# Nanobody binding to a staphylococcal truncated resolvase

Target, truncated resolvase from Staphylococcaceae: MAKIGYARVSTQDQSLDGQIDTLEEYGCERIFSEKASGRKTKRTELDKCLDYLREGDILVVYKLDRLGRTTKQLIELSQWLDENSIDLHIIDMNVSTKDAMGKMFFTVLLQS

Starting nanobody, numbered sequentially along the chain shown: EVQLVESGGGLVQAGGSLRLSCVASGISELPYIMAWYRQPPGNERDWVATIVGTRPAYADSVKGRFTVSRDNAKNTLYLQMNSLEPEDTATYYCWDWDRDIWGQGTLVTVSS

Structure prediction before any mutation:
């Protein structure tokens, strides 16, 4: 069971460092980070992060919008994580899909 | 320009099988995160399956009957559908998670 962090920013600046610091303070063993507005490559850091995750791991992000651009993208990814027994934790909201209350809150949030 | 084209739909009797294909063009490799959705007549699109790399997730309604797979050499995503039921009647769409683009759909009709 490992805590794996993912950070994303529009530019390489101080806000990425703040996200990384927060993820480190949370106890993430490995952190993947990338520039969201950059030109797409064949494999993004998010792709590499998802490939690294295993059953029982926790994917940790500072804010939910770091994982995807649209509600559909977020719902889709969350369903995949759940099916593969990977928990999602969102630091700024203190929400984890690990427990039933967190899952319910997360589901309601994505519907809005 | 990236385009997705589904094929393989048709009329099949309950209990039968079909394999759907989704060919990606305009890119050198199949997107890392892809999904299948379906839209039953007169209803909204429902999630069917997602694949991240080679690791899939399925909706409860299709688990054990449907299998998603990818063939990167052919830039093709597959959906193998077994033990089809009339409730599986729908237009099936593949979806590129990152680019948020859809194929045109392929119709599957399951007769009782």

Every structure and outcome described here is computed; nothing has been measured in an assay.

## The Glu76 and Trp80 surface

Round 1 takes the starting design as the reference and makes three mutations: tyrosine in place of Ala35, tyrosine in place of Thr50 and glutamate in place of Trp95. Binding of the binder after these mutations is predicted to be far worse than that of the reference, which is kept. In the reference, the binder's Thr50 hydrogen-bonds to the target's Glu76 and packs against Glu76 and Trp80. Trp95 lies on Lys72, Gln73 and Glu76, while Ala35 only grazes Glu76. The variant has no dependable pose, so its new contacts cannot be read. The two tyrosines may be too large for this surface, but the mutations came together and none can be singled out.

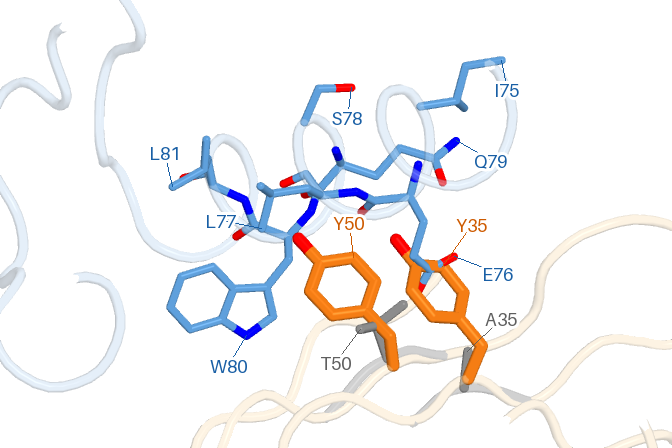
Tyrosine in place of Thr50 and Ala35, laid onto the earlier design's pose, near the target's Glu76 and Trp80; old side chains are gray, new ones orange and target residues blue. Here and below, any dashes link polar atoms that lie close in one sampled model; the text goes by what most predictions agree on, which may be fewer bonds.

Round 2 places aspartate in place of Ser28, aspartate in place of Glu29 and lysine in place of Ala57. Probably, this leaves the binder holding the target much less tightly, by prediction, and the reference is unchanged. Ser28 has no steady contact with the target and Glu29 only brushes Lys42. Ala57, in CDR2, packs against the target's Trp80 and Glu83. The model cannot place the variant reliably. A long lysine may crowd Trp80 where a small alanine fits, although the two CDR1 changes are not separated from it.

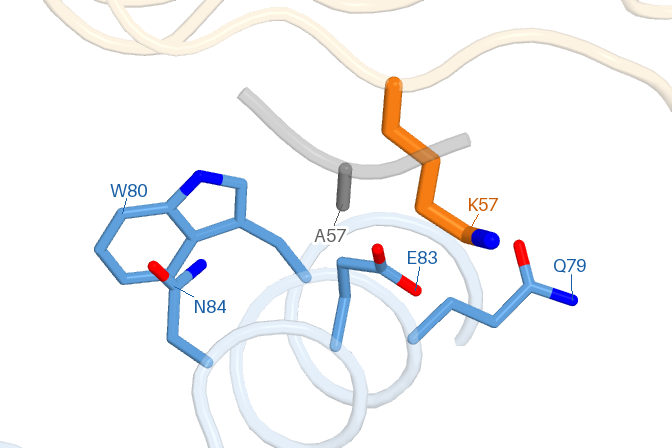
Lysine in place of Ala57, with the target's Trp80, Glu83 and Asn84.

Round 3 is a single mutation, glutamine in place of Arg55. Computed against the reference, the outcome is strongly negative for binding, and the arginine stays. In CDR2, the Arg55 side chain hydrogen-bonds to the backbone of the target's Leu50 and Leu53. The residue also packs on Trp80 and bonds to it through its own backbone, despite the like charge of Arg54 nearby. No reliable pose shows what Gln55 does instead. Glutamine is polar but shorter and uncharged, so it probably cannot replace the arginine's reach.

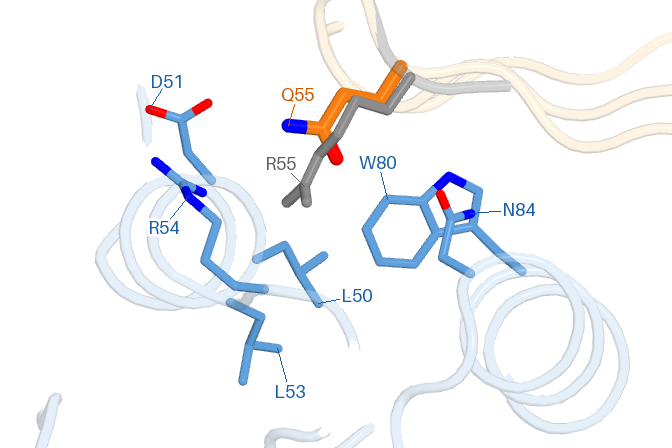
Glutamine in place of Arg55, with the target's Leu50, Leu53, Arg54 and Trp80.

## The Glu83 end and the tip of CDR3

Round 4 combines glycine in place of Pro56, serine in place of Ala57 and asparagine in place of Asp98. The variant is predicted to be affinity-lowering, and it is not carried forward. Pro56 loses its backbone hydrogen bond to the target's Asn84, and Gly56 merely grazes that area. Ser57 keeps the packing on Trp80 and Glu83. Asp98 had packed on Lys40 and bonded through its backbone to Arg69; Asn98 only brushes Gln73. Losing a negative charge beside two basic target residues may contribute, but the effects are not separated.

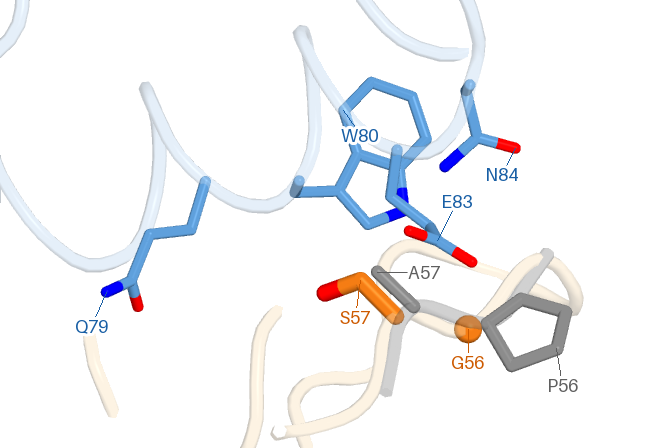
Serine in place of Ala57 and glycine in place of Pro56, near the target's Trp80, Glu83 and Asn84.

Round 5 tests arginine in place of Glu29, phenylalanine in place of Tyr58 and serine in place of Trp97. Binding of the binder after these mutations is predicted to be worse than that of the reference, which remains in place. Glu29 and Tyr58 make only fleeting contact, with Lys42 and Glu83 respectively. Trp97 is far more engaged: it packs on the target's Leu46, Gly68, Gln73, Glu76 and Leu77, and both its side chain and its backbone hydrogen-bond to Gln73. The variant's pose is too uncertain to read. Serine is too small to cover the same surface, a likely but unisolated cause.

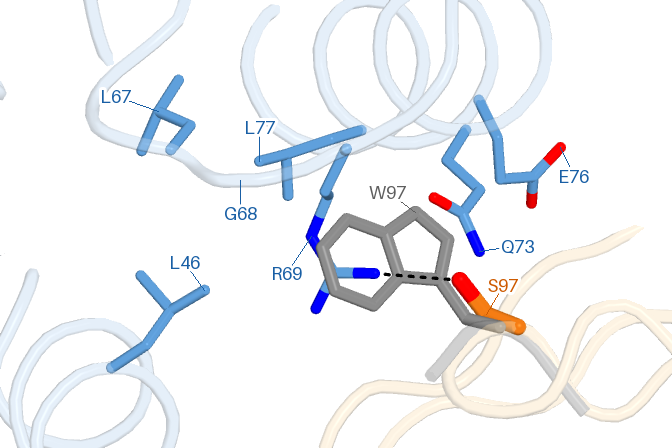
Serine in place of Trp97, with the target's Leu46, Gly68, Gln73, Glu76 and Leu77.

Round 6 makes isoleucine in place of Tyr32, isoleucine in place of Ala57 and glutamine in place of Asp98. Probably, the trio leaves the binder gripping the target much less tightly, by prediction, so the reference holds. Tyr32, in CDR1, packs on the target's Arg43 and Asp47 and hydrogen-bonds to Asp51. Ala57 sits on Trp80 and Glu83, and Asp98 is beside Lys40 and Arg69. No trustworthy pose replaces these contacts. Isoleucine lacks both the aromatic ring and the hydrogen-bonding group of Tyr32, which may matter, but blame cannot be divided among the three.

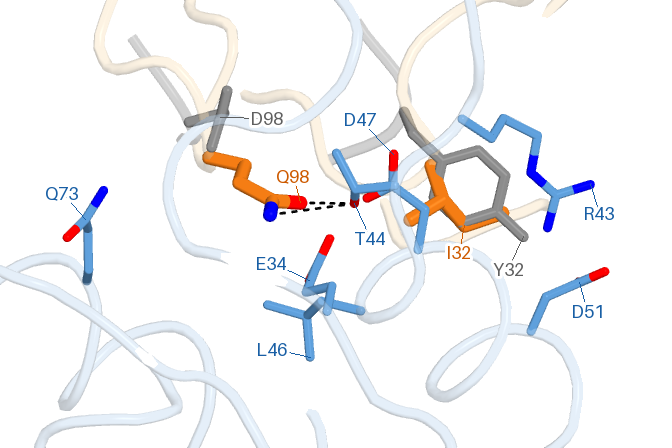
Glutamine in place of Asp98 and isoleucine in place of Tyr32, near the target's Arg43, Asp47, Asp51 and Gln73.

## Arg55 and the Leu50 to Leu53 backbone

Round 7 brings together isoleucine in place of Arg55, serine in place of Pro56 and serine in place of Trp97. Computed against the reference, the outcome is strongly negative for binding, and the variant is dropped. At stake are the arginine's bonds to the target's Leu50 and Leu53 backbone, the Pro56 backbone bond to Asn84, and the broad Trp97 contact around Gln73. The variant's own contacts remain unresolved. The set removes both a charged side chain and a large aromatic one, a plausible joint cause.

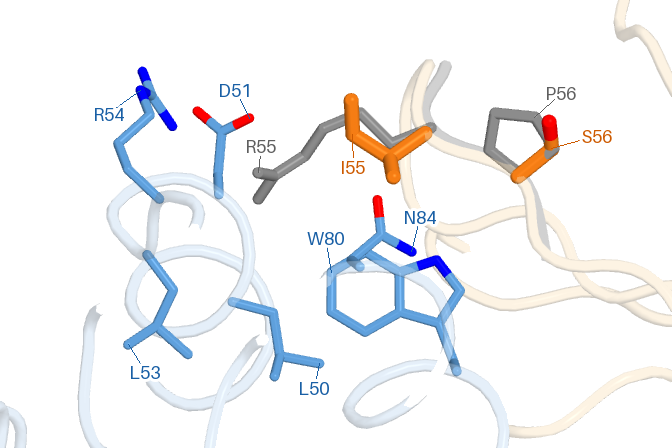
Isoleucine in place of Arg55 and serine in place of Pro56, laid onto the earlier design's pose, near the target's Leu50, Leu53, Trp80 and Asn84.

Round 8 pairs lysine in place of Arg55 with threonine in place of Asp98 and tyrosine in place of Asp100. The variant is predicted to be affinity-lowering, and the reference is retained. Asp100, in CDR3, forms a salt bridge with the target's Lys72, while Asp98 lies near Lys40 and Arg69. Again, the new arrangement cannot be modelled with confidence. Lysine preserves the positive charge at position 55, but the other two mutations remove negative charges near basic target residues. That loss may explain part of the result.

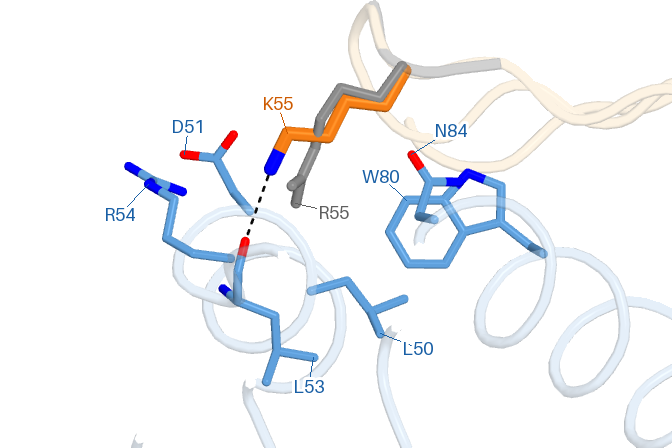
Lysine in place of Arg55, with the target's Leu50, Leu53, Arg54 and Trp80.

Round 9 isolates isoleucine in place of Arg55. Binding of the binder after this mutation is predicted to be worse than that of the reference, so Arg55 is kept. Here the result belongs to one residue. Isoleucine's side chain is nonpolar and cannot make the hydrogen bonds that arginine gives to the backbone of the target's Leu50 and Leu53, which probably accounts for the loss. With no reliable pose, the contacts do not explain why glutamine, the more polar replacement, is predicted to do even worse.

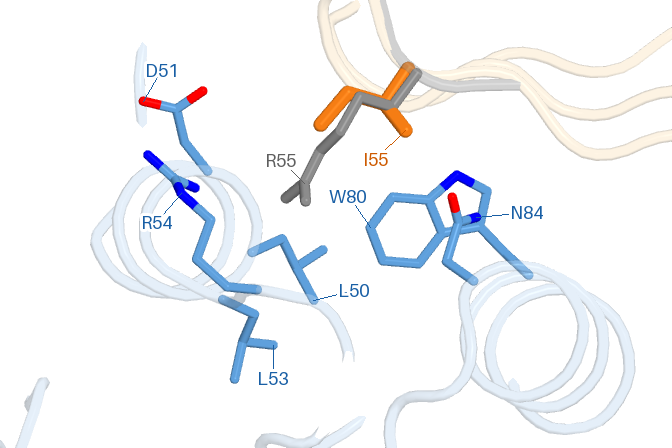
Isoleucine in place of Arg55, with the target's Leu50, Leu53, Arg54 and Trp80.

## The CDR1 edge and the Asn84 end

Round 10 is also a single mutation, tryptophan in place of Ser28. Probably, it leaves the binder holding the target more tightly, by prediction, and the variant becomes the new reference. Neither Ser28 nor Trp28 makes a steady contact with the target. The recorded gain is nearby in CDR1, where the binder's Ile33 now packs on the target's Leu50. Any benefit from the large aromatic side chain therefore seems indirect, and the contacts do not show how it arises.

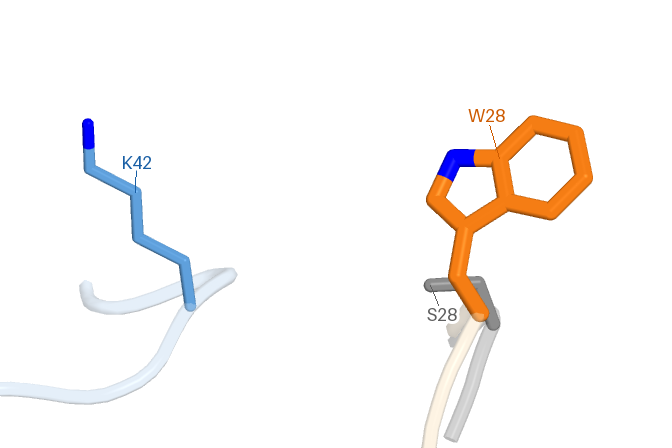
Tryptophan in place of Ser28, with the target's Lys42.

Round 11 changes CDR2 with tryptophan in place of Val52, phenylalanine in place of Pro56 and valine in place of Ala57. Computed against the new reference, the outcome is strongly negative for binding, and the mutations are discarded. Val52 packs on the target's Leu50 and Trp80, Ala57 on Trp80 and Glu83, and Pro56 now only skims Trp80 and Asn84. The variant cannot be placed confidently. All three replacements are bulkier, so crowding around Trp80 is a reasonable guess, with no way to say which matters most.

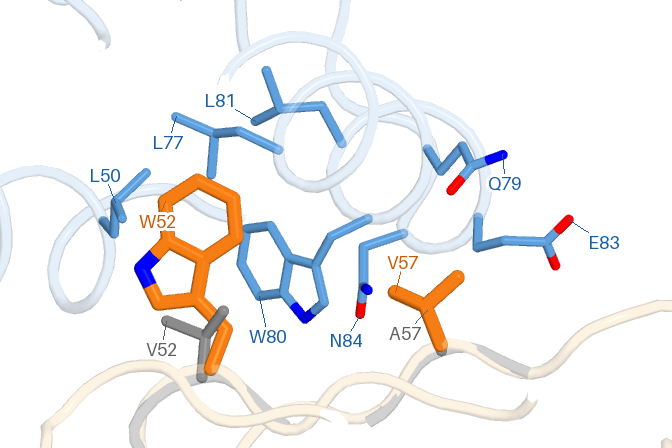
Tryptophan in place of Val52 and valine in place of Ala57, laid onto the earlier design's pose, near the target's Leu50, Trp80 and Glu83.

Round 12 installs serine in place of Glu29, serine in place of Pro31 and tyrosine in place of Pro56. The variant is predicted to be strongly affinity-lowering, leaving the round 10 design as the reference. Glu29 and Pro31 have no steady contact to lose, and Pro56 has only a light touch on the target's Trp80 and Asn84. The variant's pose is unreliable, so the contacts give no explanation for so large a drop.

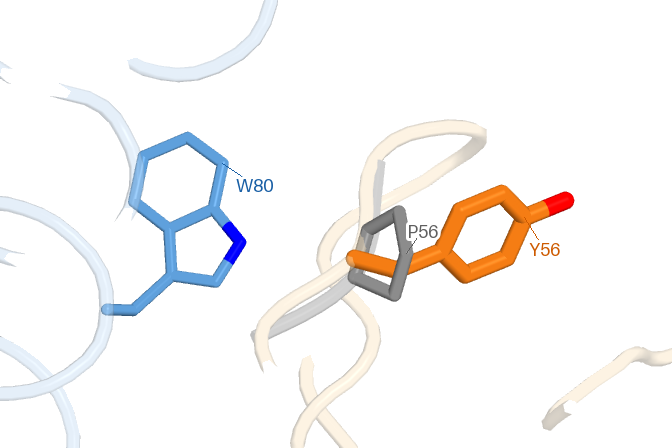
Tyrosine in place of Pro56, with the target's Trp80.

Round 13 has serine in place of Glu29, serine in place of Thr54 and tyrosine in place of Pro56. Binding of the binder after these mutations is predicted to be far worse than that of the reference, which stands. This time contacts can be read: Tyr56 makes a backbone hydrogen bond to the target's Asn84, and Asp98 gains one to Gln73. Positions 29 and 54 have no steady contact before or after. The listed changes are gains, so they do not explain the loss.

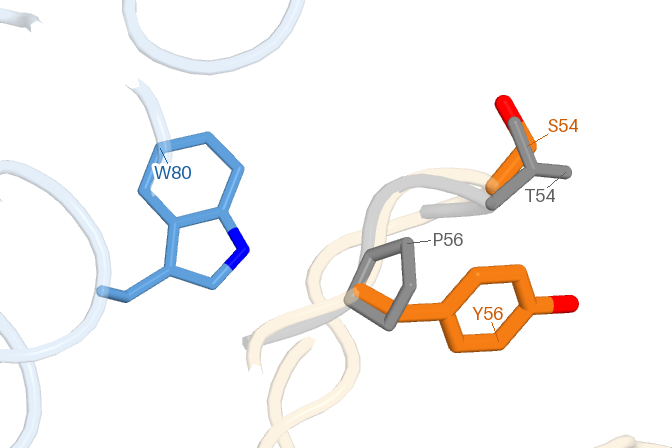
Tyrosine in place of Pro56 and serine in place of Thr54, with the target's Trp80.

## The three loops from Asp51 to Asn84

Round 14 makes arginine in place of Tyr32, serine in place of Thr50 and proline in place of Val52. Probably, this leaves the binder holding the target much less tightly, by prediction, and nothing is carried forward. Tyr32 packs on the target's Asp47 and bonds to Asp51; Thr50 bonds to Glu76 and packs on Trp80; Val52 covers Leu50 and Trp80. No dependable pose shows their replacements. Arginine could attract the two aspartates but lacks an aromatic ring, a possible weakness that this combined change cannot isolate.

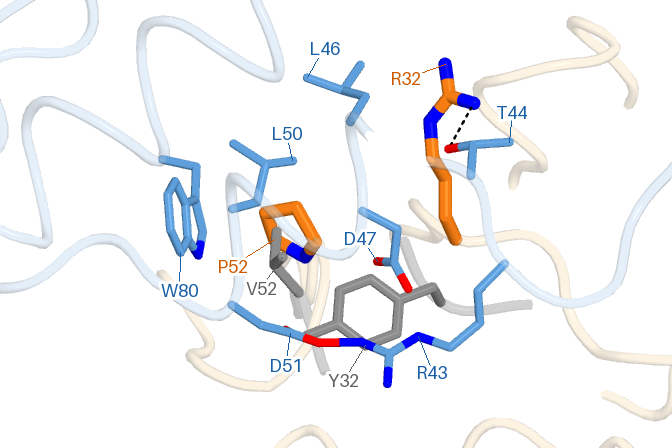
Arginine in place of Tyr32 and proline in place of Val52, near the target's Asp47, Leu50, Asp51 and Trp80.

Round 15 introduces proline in place of Ala35, proline in place of Trp97 and glycine in place of Asp98. Computed against the reference, the outcome is strongly negative for binding, and the three are rejected. Trp97 still packs on the target's Leu46, Gln73, Glu76 and Leu77, while Asp98 forms a salt bridge with Arg69. Ala35 only grazes Glu76. The replacement contacts are unresolved. Losing the large aromatic surface and the negative charge together probably hurts, though their shares are unknown.

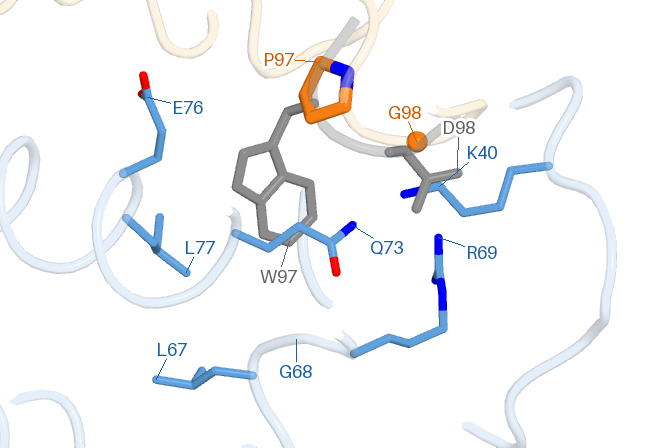
Proline in place of Trp97 and glycine in place of Asp98, laid onto the earlier design's pose, near the target's Lys40, Arg69, Gln73 and Leu77.

Round 16 joins tryptophan in place of Tyr32, histidine in place of Trp95 and lysine in place of Arg99. The variant is predicted to be affinity-enhancing and becomes the reference. Trp32 keeps the hydrogen bond to the target's Asp51 and packs on Arg43, Asp47 and Asp51. His95 exchanges the packing of Trp95 for a hydrogen bond to Lys72. Lys99 loses a faint touch on Lys40 and Thr41, and Ile33 no longer packs on Leu50. The larger aromatic surface at position 32 may help, but the mutations are not tested apart.

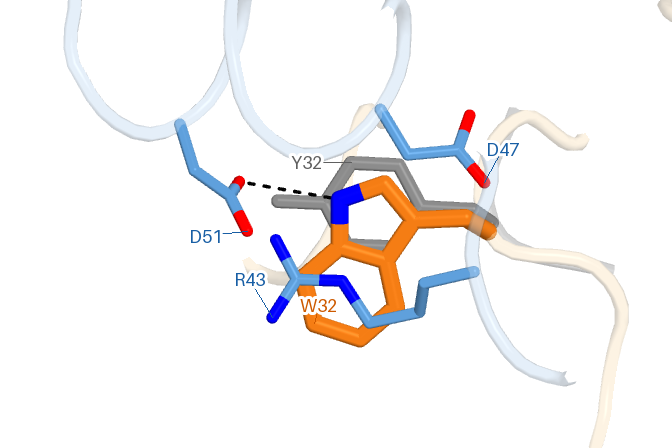
Tryptophan in place of Tyr32, with the target's Arg43, Asp47 and Asp51.

Round 17 uses serine in place of Pro31, tyrosine in place of Pro56 and arginine in place of Lys99. Binding of the binder after these mutations is predicted to be better than that of the reference, and the variant replaces it. Tyr56 makes a backbone hydrogen bond to the target's Asn84. Arg99 lightly touches Lys40, and Ser31 has no steady contact. Elsewhere, Ile33 packs on Leu50 and Leu77, and Ala35 on Glu76. The added nonpolar packing by Ile33 may help, but no single mutation earns the credit.

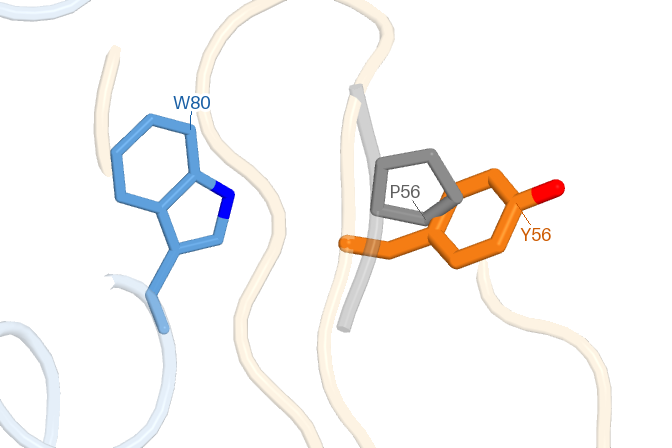
Tyrosine in place of Pro56, with the target's Trp80.

The round 17 design is the best overall, predicted to bind far better than the starting design, with a confidently modelled interface.

Final nanobody: EVQLVESGGGLVQAGGSLRLSCVASGIWELSWIMAWYRQPPGNERDWVATIVGTRYAYADSVKGRFTVSRDNAKNTLYLQMNSLEPEDTATYYCHDWDRDIWGQGTLVTVSS

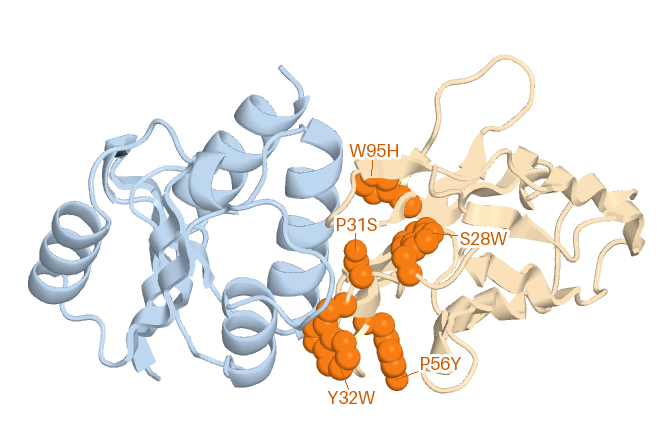
The whole final complex, with the target pale blue, the binder pale orange and side chains that differ from the start shown as orange spheres.

## What this target wants from a binder

The predictions favor an arginine at position 55, where its side chain reaches the target's Leu50 and Leu53 backbone. This is the clearest lesson, because glutamine and isoleucine each lower predicted binding when tested alone. Lysine also appears in a losing set, but was never isolated.

Position 32 seems to want an aromatic side chain that can also hydrogen-bond to Asp51. Tryptophan appears in an improved set, isoleucine and arginine in failed ones. Trp97 looks worth keeping for its broad contact around Gln73 and Leu77, since every set that replaces it loses. Near Trp80, small Ala57 and modest Val52 are the safer choices; every set that changes either one loses, most of them with bulkier side chains.

Position 95 tolerates histidine in a successful set, whereas glutamate appears in a failed one. An acidic residue at 98 also seems prudent, as all four sets that remove it do worse. Tyrosine at 56 depends on its company: it appears in two large losses and one gain. Tryptophan at 28 helps on its own in the predictions, without a steady target contact to explain why.

The predictions therefore advise against giving up Arg55, crowding Trp80 or trimming the aromatic surface at Trp97. Only the results at positions 55 and 28 come from single mutations; the rest are best treated as leads to test one change at a time.